User: The target is the bacterial twitching motility protein PilT: MAVARFRFYEELNDFLPVAQRKREIELRFEPPAPVRHLIEGLGVPHTEIEIILVNGESVGLERQIEDGDRVSVYPVFEALDVTPLLRLRPHPLRELLFLADAHLGKLARHLRMLGFDTLFFNDLGDRELAELAGRQRRILLSRDRALLMRGTISHGSLIRSTDPREQLRQVVQRFDLGHCLKPFSRCMECNELLRATDKTMVLKQLPPGVAERYDAFLQCSGCGKVFWKGSHYREMRRFIDDLVGQPRE

The starting design is a 65-residue minibinder: MTERERRLRYYRRKLAQSQRNYSALAEIYDQVKAAGNGDEEYLRLYAAIMALAQRHIAKAKRKLQ

A model of the two together, with the target as the first chain:
Amino acid sequence: MAVARFRFYEELNDFLPVAQRKREIELRFEPPAPVRHLIEGLGVPHTEIEIILVNGESVGLERQIEDGDRVSVYPVFEALDVTPLLRLRPHPLRELLFLADAHLGKLARHLRMLGFDTLFFNDLGDRELAELAGRQRRILLSRDRALLMRGTISHGSLIRSTDPREQLRQVVQRFDLGHCLKPFSRCMECNELLRATDKTMVLKQLPPGVAERYDAFLQCSGCGKVFWKGSHYREMRRFIDDLVGQPRE
Amino acid sequence: MTERERRLRYYRRKLAQSQRNYSALAEIYDQVKAAGNGDEEYLRLYAAIMALAQRHIAKAKRKLQ
């Protein structure tokens, strides 16, 4: 039986029981033990971590922990490119592609409205989600810690709130999405690209009164659904503008 | 929300974010340096990224004045 001392920094403490937050944690364990195993055993997914120090040495997830080791664990750095410092992952995040688990359908629709490629499936199991996220190098969004700890997943985010607007806030801020929004470019229903269409081409698809109130329409290239900038779009756009809008200079 | 309120909210958030990044990087730098395990090139990379975070802090402070 060995003992090591762990310290978690910043928002990583949100994954810990209240009694363990903002303090050094003495962890008893049976060697051999990779640092990833011990960290995730304490409740912190590897996808939330960016830097691990063992006795002051920056290490990867498979570093074997020994008796007496001091481990410091640091989160992802928002809006700062620390890629040259990273020792944890073989592949940096290159594209902002998302995969949302079955409980995050509204979040997926919001991300699509902002222009982000976001897959969502009602019936896909955890193994299939993890394999898809790994294969397509997608950021897995989930409320399930265990899913995010699967070895095939390199990037993910634990979604803390049940409120879709707070969920969107978390993702936009965590991944600094405000710089690359393409609102109304992607179908909220099927994730395919939208294209501008003439009102006369889609008249039969419009609810009563819409043709009189709106002139600009978009149609999904995949499922054919028609979209326009109605009150729901304006409400969501206002929310996002308040969240990520840069002030005018 | 007014334009002034939006400006203040935005730059307060950027300031807090940048200060957190700098503080974490500075502590990491000190630990790596004290341990003697990192090479000088690696420490220089940390210092360069810390300087970038310092510029973000300075910008946010100017915008909040």

Where does it sit?

Advisor: The structures and binding outcomes discussed here are computed predictions, not measurements. The binder's two helices lie against a target loop carrying F77, E78, L80, V82, P84 and L85. The first helix also crosses strands bearing target Y9, I51, L53, S72 and Y74, and its beginning lies by the target's tail around P247. Each variant is compared with the template, meaning the best design so far.

User: Binder R7, in the first helix, rests on target P247. Does the R7M variant still hold onto the target as well as before?

Advisor: Yes, it is predicted to hold about as well. Methionine only grazes target G245, and binder Y11 also loses P247, suggesting these tail contacts matter little. The template stays.

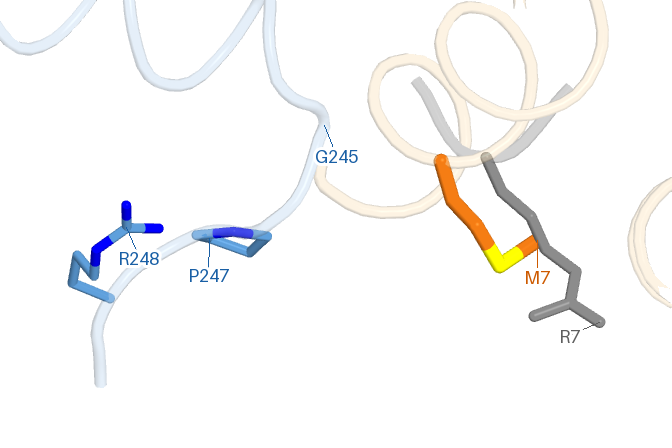
R7M near target G245, P247 and R248, with the old side chain gray, the new one orange and target residues blue. These views use one predicted model apiece and draw its polar contacts as dashes; the text counts only contacts that most of the models share.

User: Further along, binder I28 sits against target I51, L53 and Y74, while binder Q31 touches L53 and hydrogen-bonds to S72 and Y74. How do I28F and Q31T alter the way the binder recognises the target?

Advisor: Predicted recognition worsens, and no reliable pose emerges. The ring may be too bulky, or threonine too short for the hydrogen bonds, but the effects cannot be separated. Neither is kept.

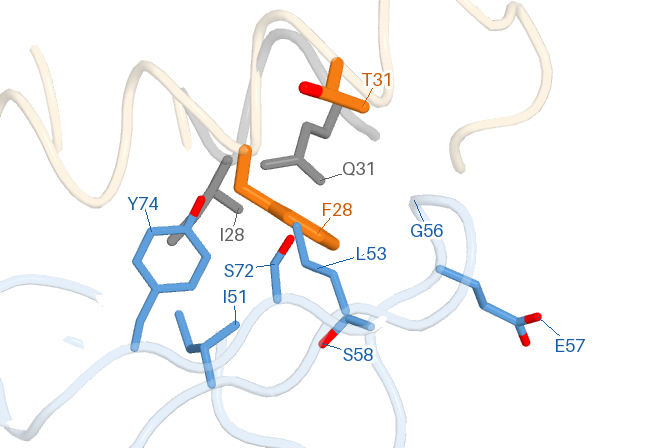
I28F and Q31T overlaid on the template's pose, near target I51, L53, S72 and Y74.

User: Binder R13 brushes target Q173, L243 and V244. Binder N21 lies against target F77 and L80 and hydrogen-bonds to the E78 backbone. How do R13M and N21L look for binding?

Advisor: Poor; predicted binding deteriorates sharply, and both are dropped. The binder cannot be placed with confidence. Leucine's side chain cannot form asparagine's hydrogen bond, a plausible cause, though this pair alone cannot clear R13M.

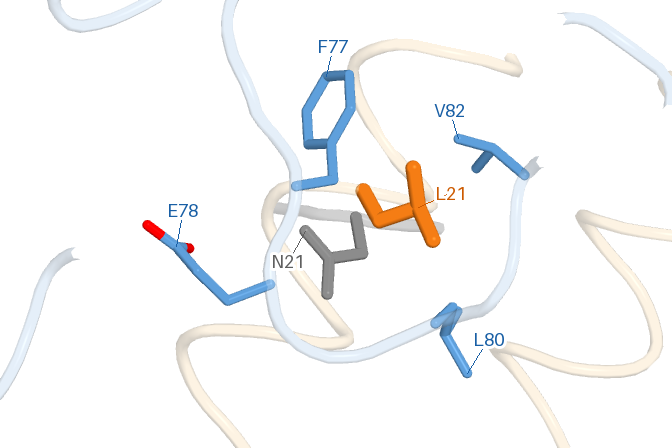
N21L beside target F77, E78, L80 and V82.

User: Binder M1, at the chain's tip, touches target D242. Will M1Y, with N21I at the F77–L80 stretch, let the binder engage the target more strongly?

Advisor: No, less strongly in the prediction, again without a dependable pose, so the template stands. Both variants with a hydrophobic residue at 21 lose ground, suggesting the hydrogen bond matters, although each carries a second replacement.

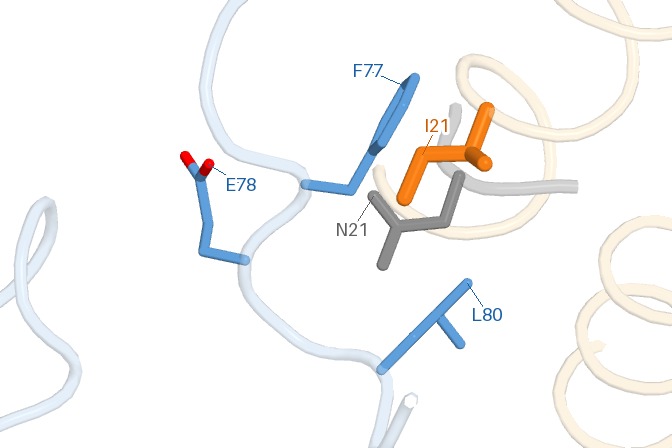
N21I beside target F77, E78 and L80.

User: Binder Q17, in the first helix, touches and hydrogen-bonds to target E78. What's Q17Y likely to do to binding?

Advisor: Likely nothing, by the prediction, and it is not kept. Tyrosine lies against target E78 and A79 without the hydrogen bond. Binder R13 gains a salt bridge to E78 while binder K14 and R20 each lose one, so the changes may offset each other.

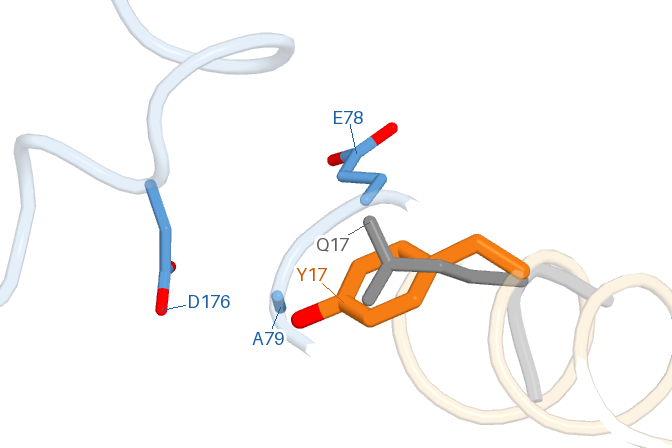
Q17Y with target E78, A79 and D176.

User: Binder L25 leans on target F77, and binder Q31 bonds to target S72 and Y74. Does the variant with L25F and Q31S hold on as well as before?

Advisor: Yes, about as well, as modelled. F25 reaches target L85 as well as F77, while S31 makes no lasting contact. Extra packing may compensate for the lost hydrogen bonds. The template is unchanged.

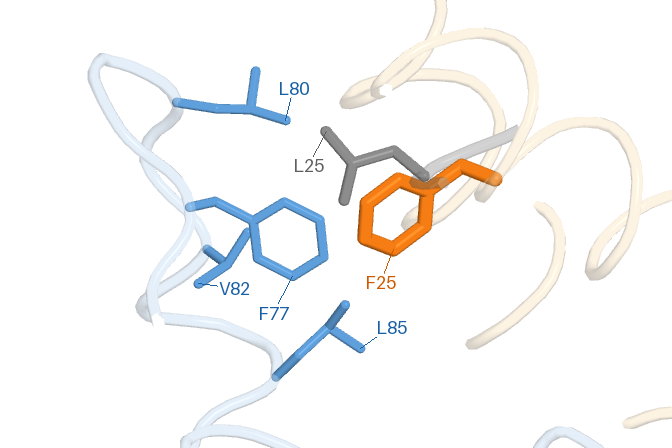
L25F among target F77, L80, V82 and L85.

User: Binder R7 rests on target P247, and binder R13 skims the surface around target Q173. How do R7D and R13M alter recognition?

Advisor: Computed recognition is essentially unchanged, so neither is adopted. D7 has no stable partner, and M13 just brushes Q173. Both arginines seem dispensable, which points to N21L as the likelier cause of the earlier sharp drop.

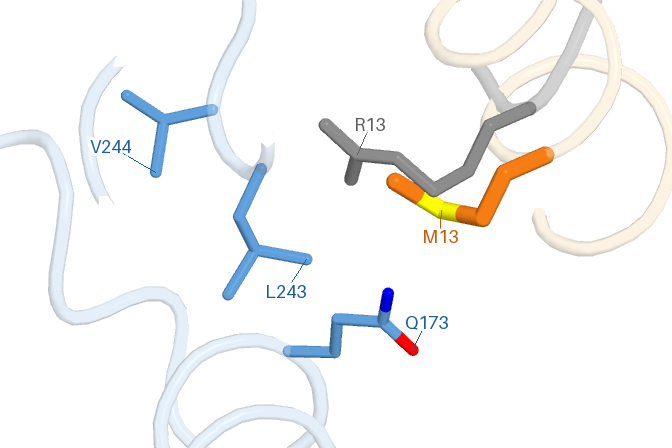
R13M near target Q173, L243 and V244.

User: In the first helix, binder A24 touches target F77 and binder E27 touches target Y9. How do A24F and E27D look for binding?

Advisor: Promising: predicted binding improves greatly, and this variant becomes the template. F24 nestles against target E10, Y74, P75 and F77, while D27 hydrogen-bonds to target Y9 and Y74. The ring probably fills space that alanine leaves empty, and the shorter acid may meet the tyrosines at a better distance. Neither can be credited alone.

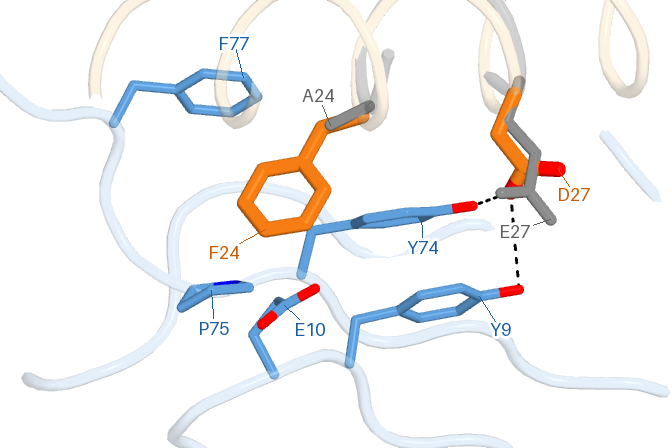
A24F and E27D with target Y9, E10, Y74, P75 and F77.

User: Binder Y46, in the second helix, sits against target L85. Will Y46T let the binder engage more strongly?

Advisor: Yes, it is predicted to engage more strongly, and T46 joins the template. Threonine hardly reaches L85, so local contacts don't explain the gain. Far away, binder R6, R9 and R13 gain contacts near the target's tail, while binder K63 loses a salt bridge to target E249.

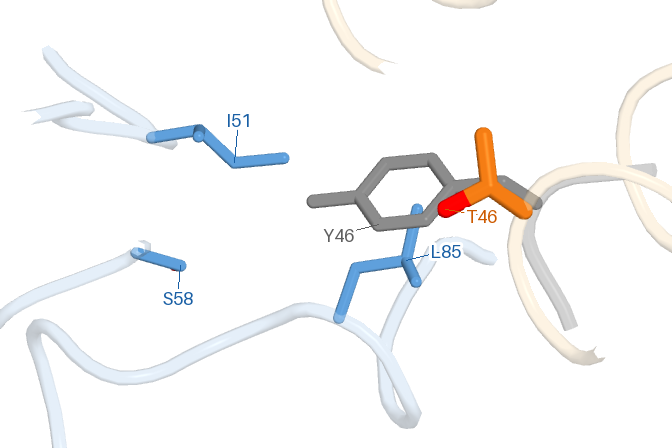
Y46T near target I51, S58 and L85.

User: Binder Y11 rests on target P247, and binder Q31 still meets target L53, S72 and Y74. What are Y11W and Q31A likely to do to binding?

Advisor: Likely diminish it, according to the prediction, so both are set aside. W11 finds no steady partner, and A31 only grazes target L53 and G56. Losing glutamine's hydrogen bonds may hurt here, without the L25F that accompanies Q31S, but Y11W could also contribute.

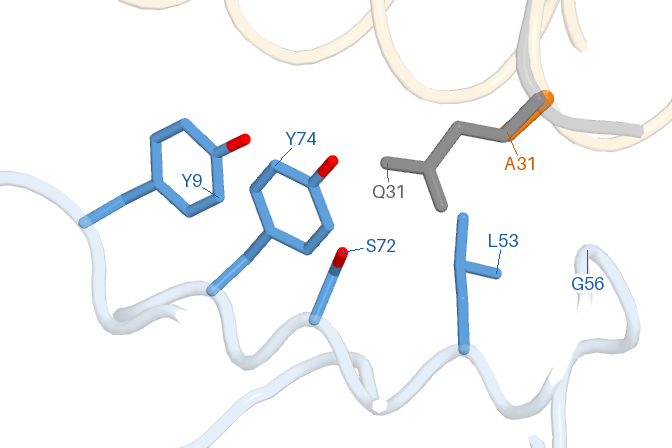
Q31A with target Y9, L53, G56, S72 and Y74.

User: Binder I28 covers target I51, L53 and Y74. Binder Y42, in the second helix, lies against target S58, L85 and R87, hydrogen-bonding to S58 and the L85 backbone. With I28E and Y42F, does the binder hold on as well?

Advisor: No, it is predicted to hold far less well, with no trustworthy pose, and neither is kept. Glutamate would put a charge on a hydrophobic patch, and phenylalanine lacks tyrosine's hydrogen-bonding hydroxyl. Either or both could be responsible.

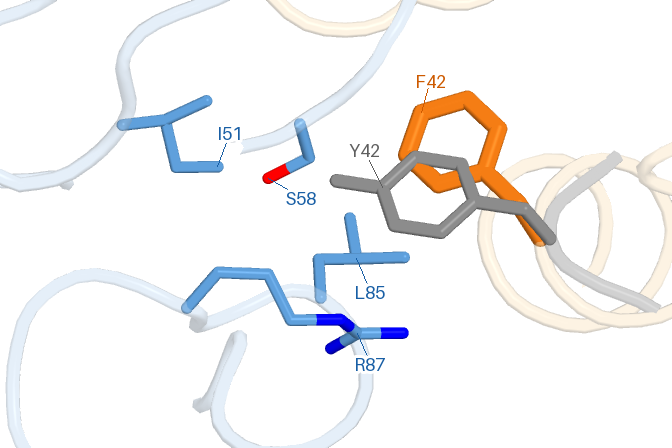
Y42F overlaid on the template's pose, near target I51, S58, L85 and R87.

User: Also in the second helix, binder I49 contacts target L80, V82, P84 and L85, while binder H56 skims A79 and L80. How do I49L and H56N alter recognition?

Advisor: Modelled recognition stays about the same, and the template stands. L49 retains V82 and L85, and N56 has no consistent contact. Leucine apparently preserves enough hydrophobic packing against this loop.

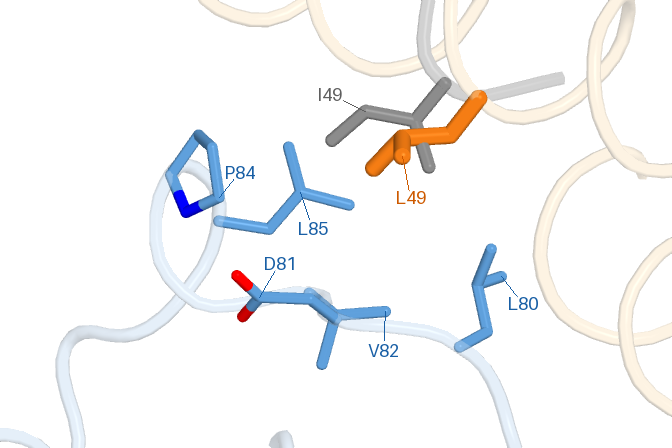
I49L against target L80, V82, P84 and L85.

User: Binder R20, in the first helix, forms a salt bridge with target E11 and a hydrogen bond to the V76 backbone. How does R20Y look for binding?

Advisor: Poor; computed binding deteriorates, so arginine stays. Tyrosine rests on target E10 but makes neither polar interaction, and binder Q17 stops packing against target E78. This acidic area seems to suit a long, positively charged side chain.

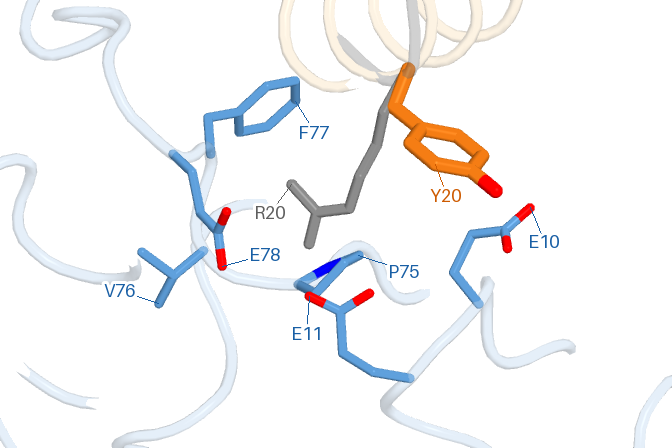
R20Y with target E10, E11, V76 and E78.

User: Binder A26, in the first helix, has no regular target contact, and binder L52, in the second, touches target L80. Will A26R and L52Q let the binder engage more strongly?

Advisor: Yes, stronger engagement is predicted, and both enter the template. R26 has no steady contact either, and Q52 only brushes L80, so the contacts don't account for it. Polar side chains may suit these positions, but their separate contributions are unknown.

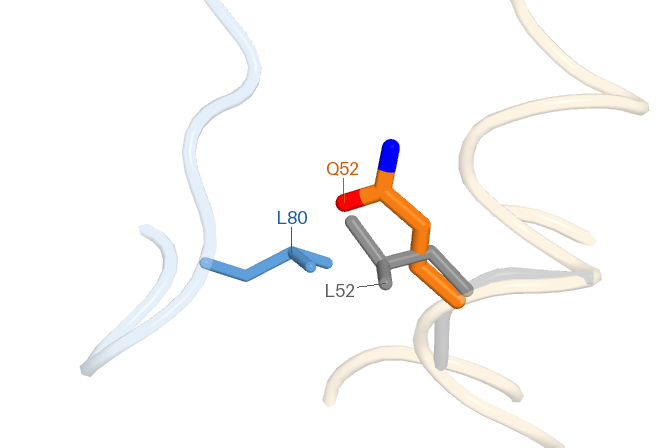
L52Q beside target L80.

User: Binder E3, early in the first helix, lightly touches target R248. What's E3N likely to do to binding?

Advisor: Likely nothing; predicted binding is similar, and E3 stays. N3 grazes target P247, while binder Y10 and Y11 lose their packing there, again suggesting that P247 contributes little.

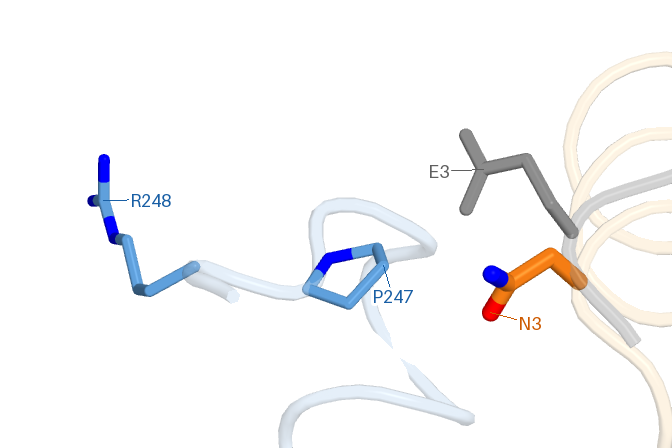
E3N near target P247 and R248.

User: Binder N37, in the loop between the helices, just reaches target E57. Does the N37T variant still hold on as well?

Advisor: Yes, it is expected to hold about as well, and the template stays. Threonine makes no persistent contact, so the light touch on E57 appears unimportant.

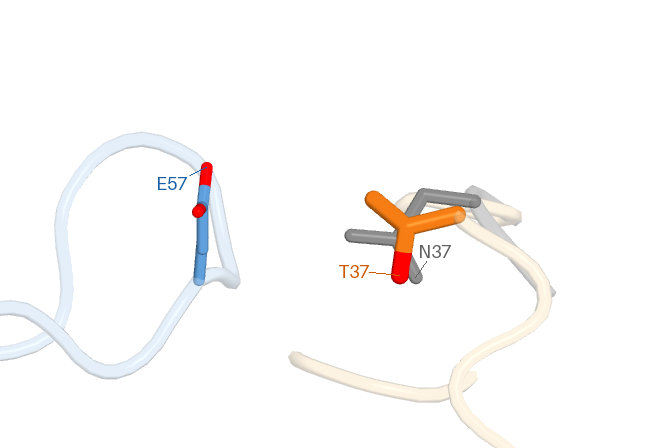
N37T near target E57.

User: Which design comes out best, and what does this target want from a binder?

Advisor: The best carries A24F, A26R, E27D, Y46T and L52Q. It is predicted to bind far better than the start, with a confidently modelled interface.

Its sequence is: MTERERRLRYYRRKLAQSQRNYSFLRDIYDQVKAAGNGDEEYLRLTAAIMAQAQRHIAKAKRKLQ

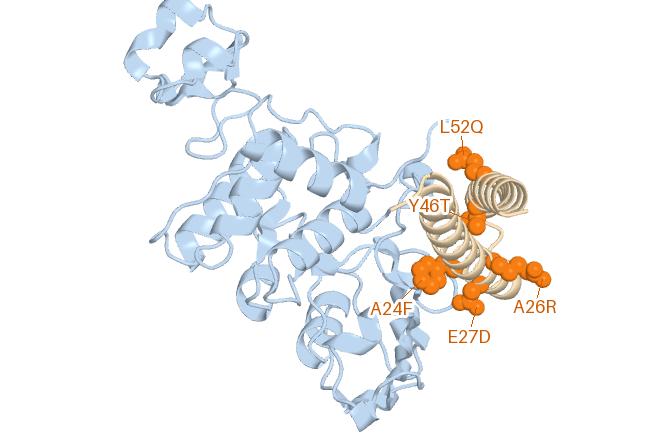
The whole final complex, with the target pale blue, the binder pale orange and side chains that differ from the start as orange spheres.

The predictions favor an interface centred on the binder's first helix. They favor aromatic F24 against target Y74, P75 and F77, paired with the short acid D27 bonding to target Y9 and Y74. They also favor keeping positively charged R20 by target E11 and, on the evidence of paired replacements, small polar N21 at the target E78 backbone and aliphatic I28 on target I51 and L53. Binder Q31 supplies hydrogen bonds, though serine is tolerated there alongside L25F.

On the second helix, the favored design keeps hydrogen-bonding Y42 and a hydrophobic residue at 49 against the target's L80–L85 stretch. Threonine is preferred to tyrosine at 46, and Q52 is favored together with R26, for reasons the contacts leave open.

The changes to avoid are tyrosine at binder position 20 and, with less certainty, hydrophobic residues at 21, a ring or a charge at 28, and Y11W combined with Q31A. The replacements tried at 3, 7, 17 and 37 make little difference to predicted binding.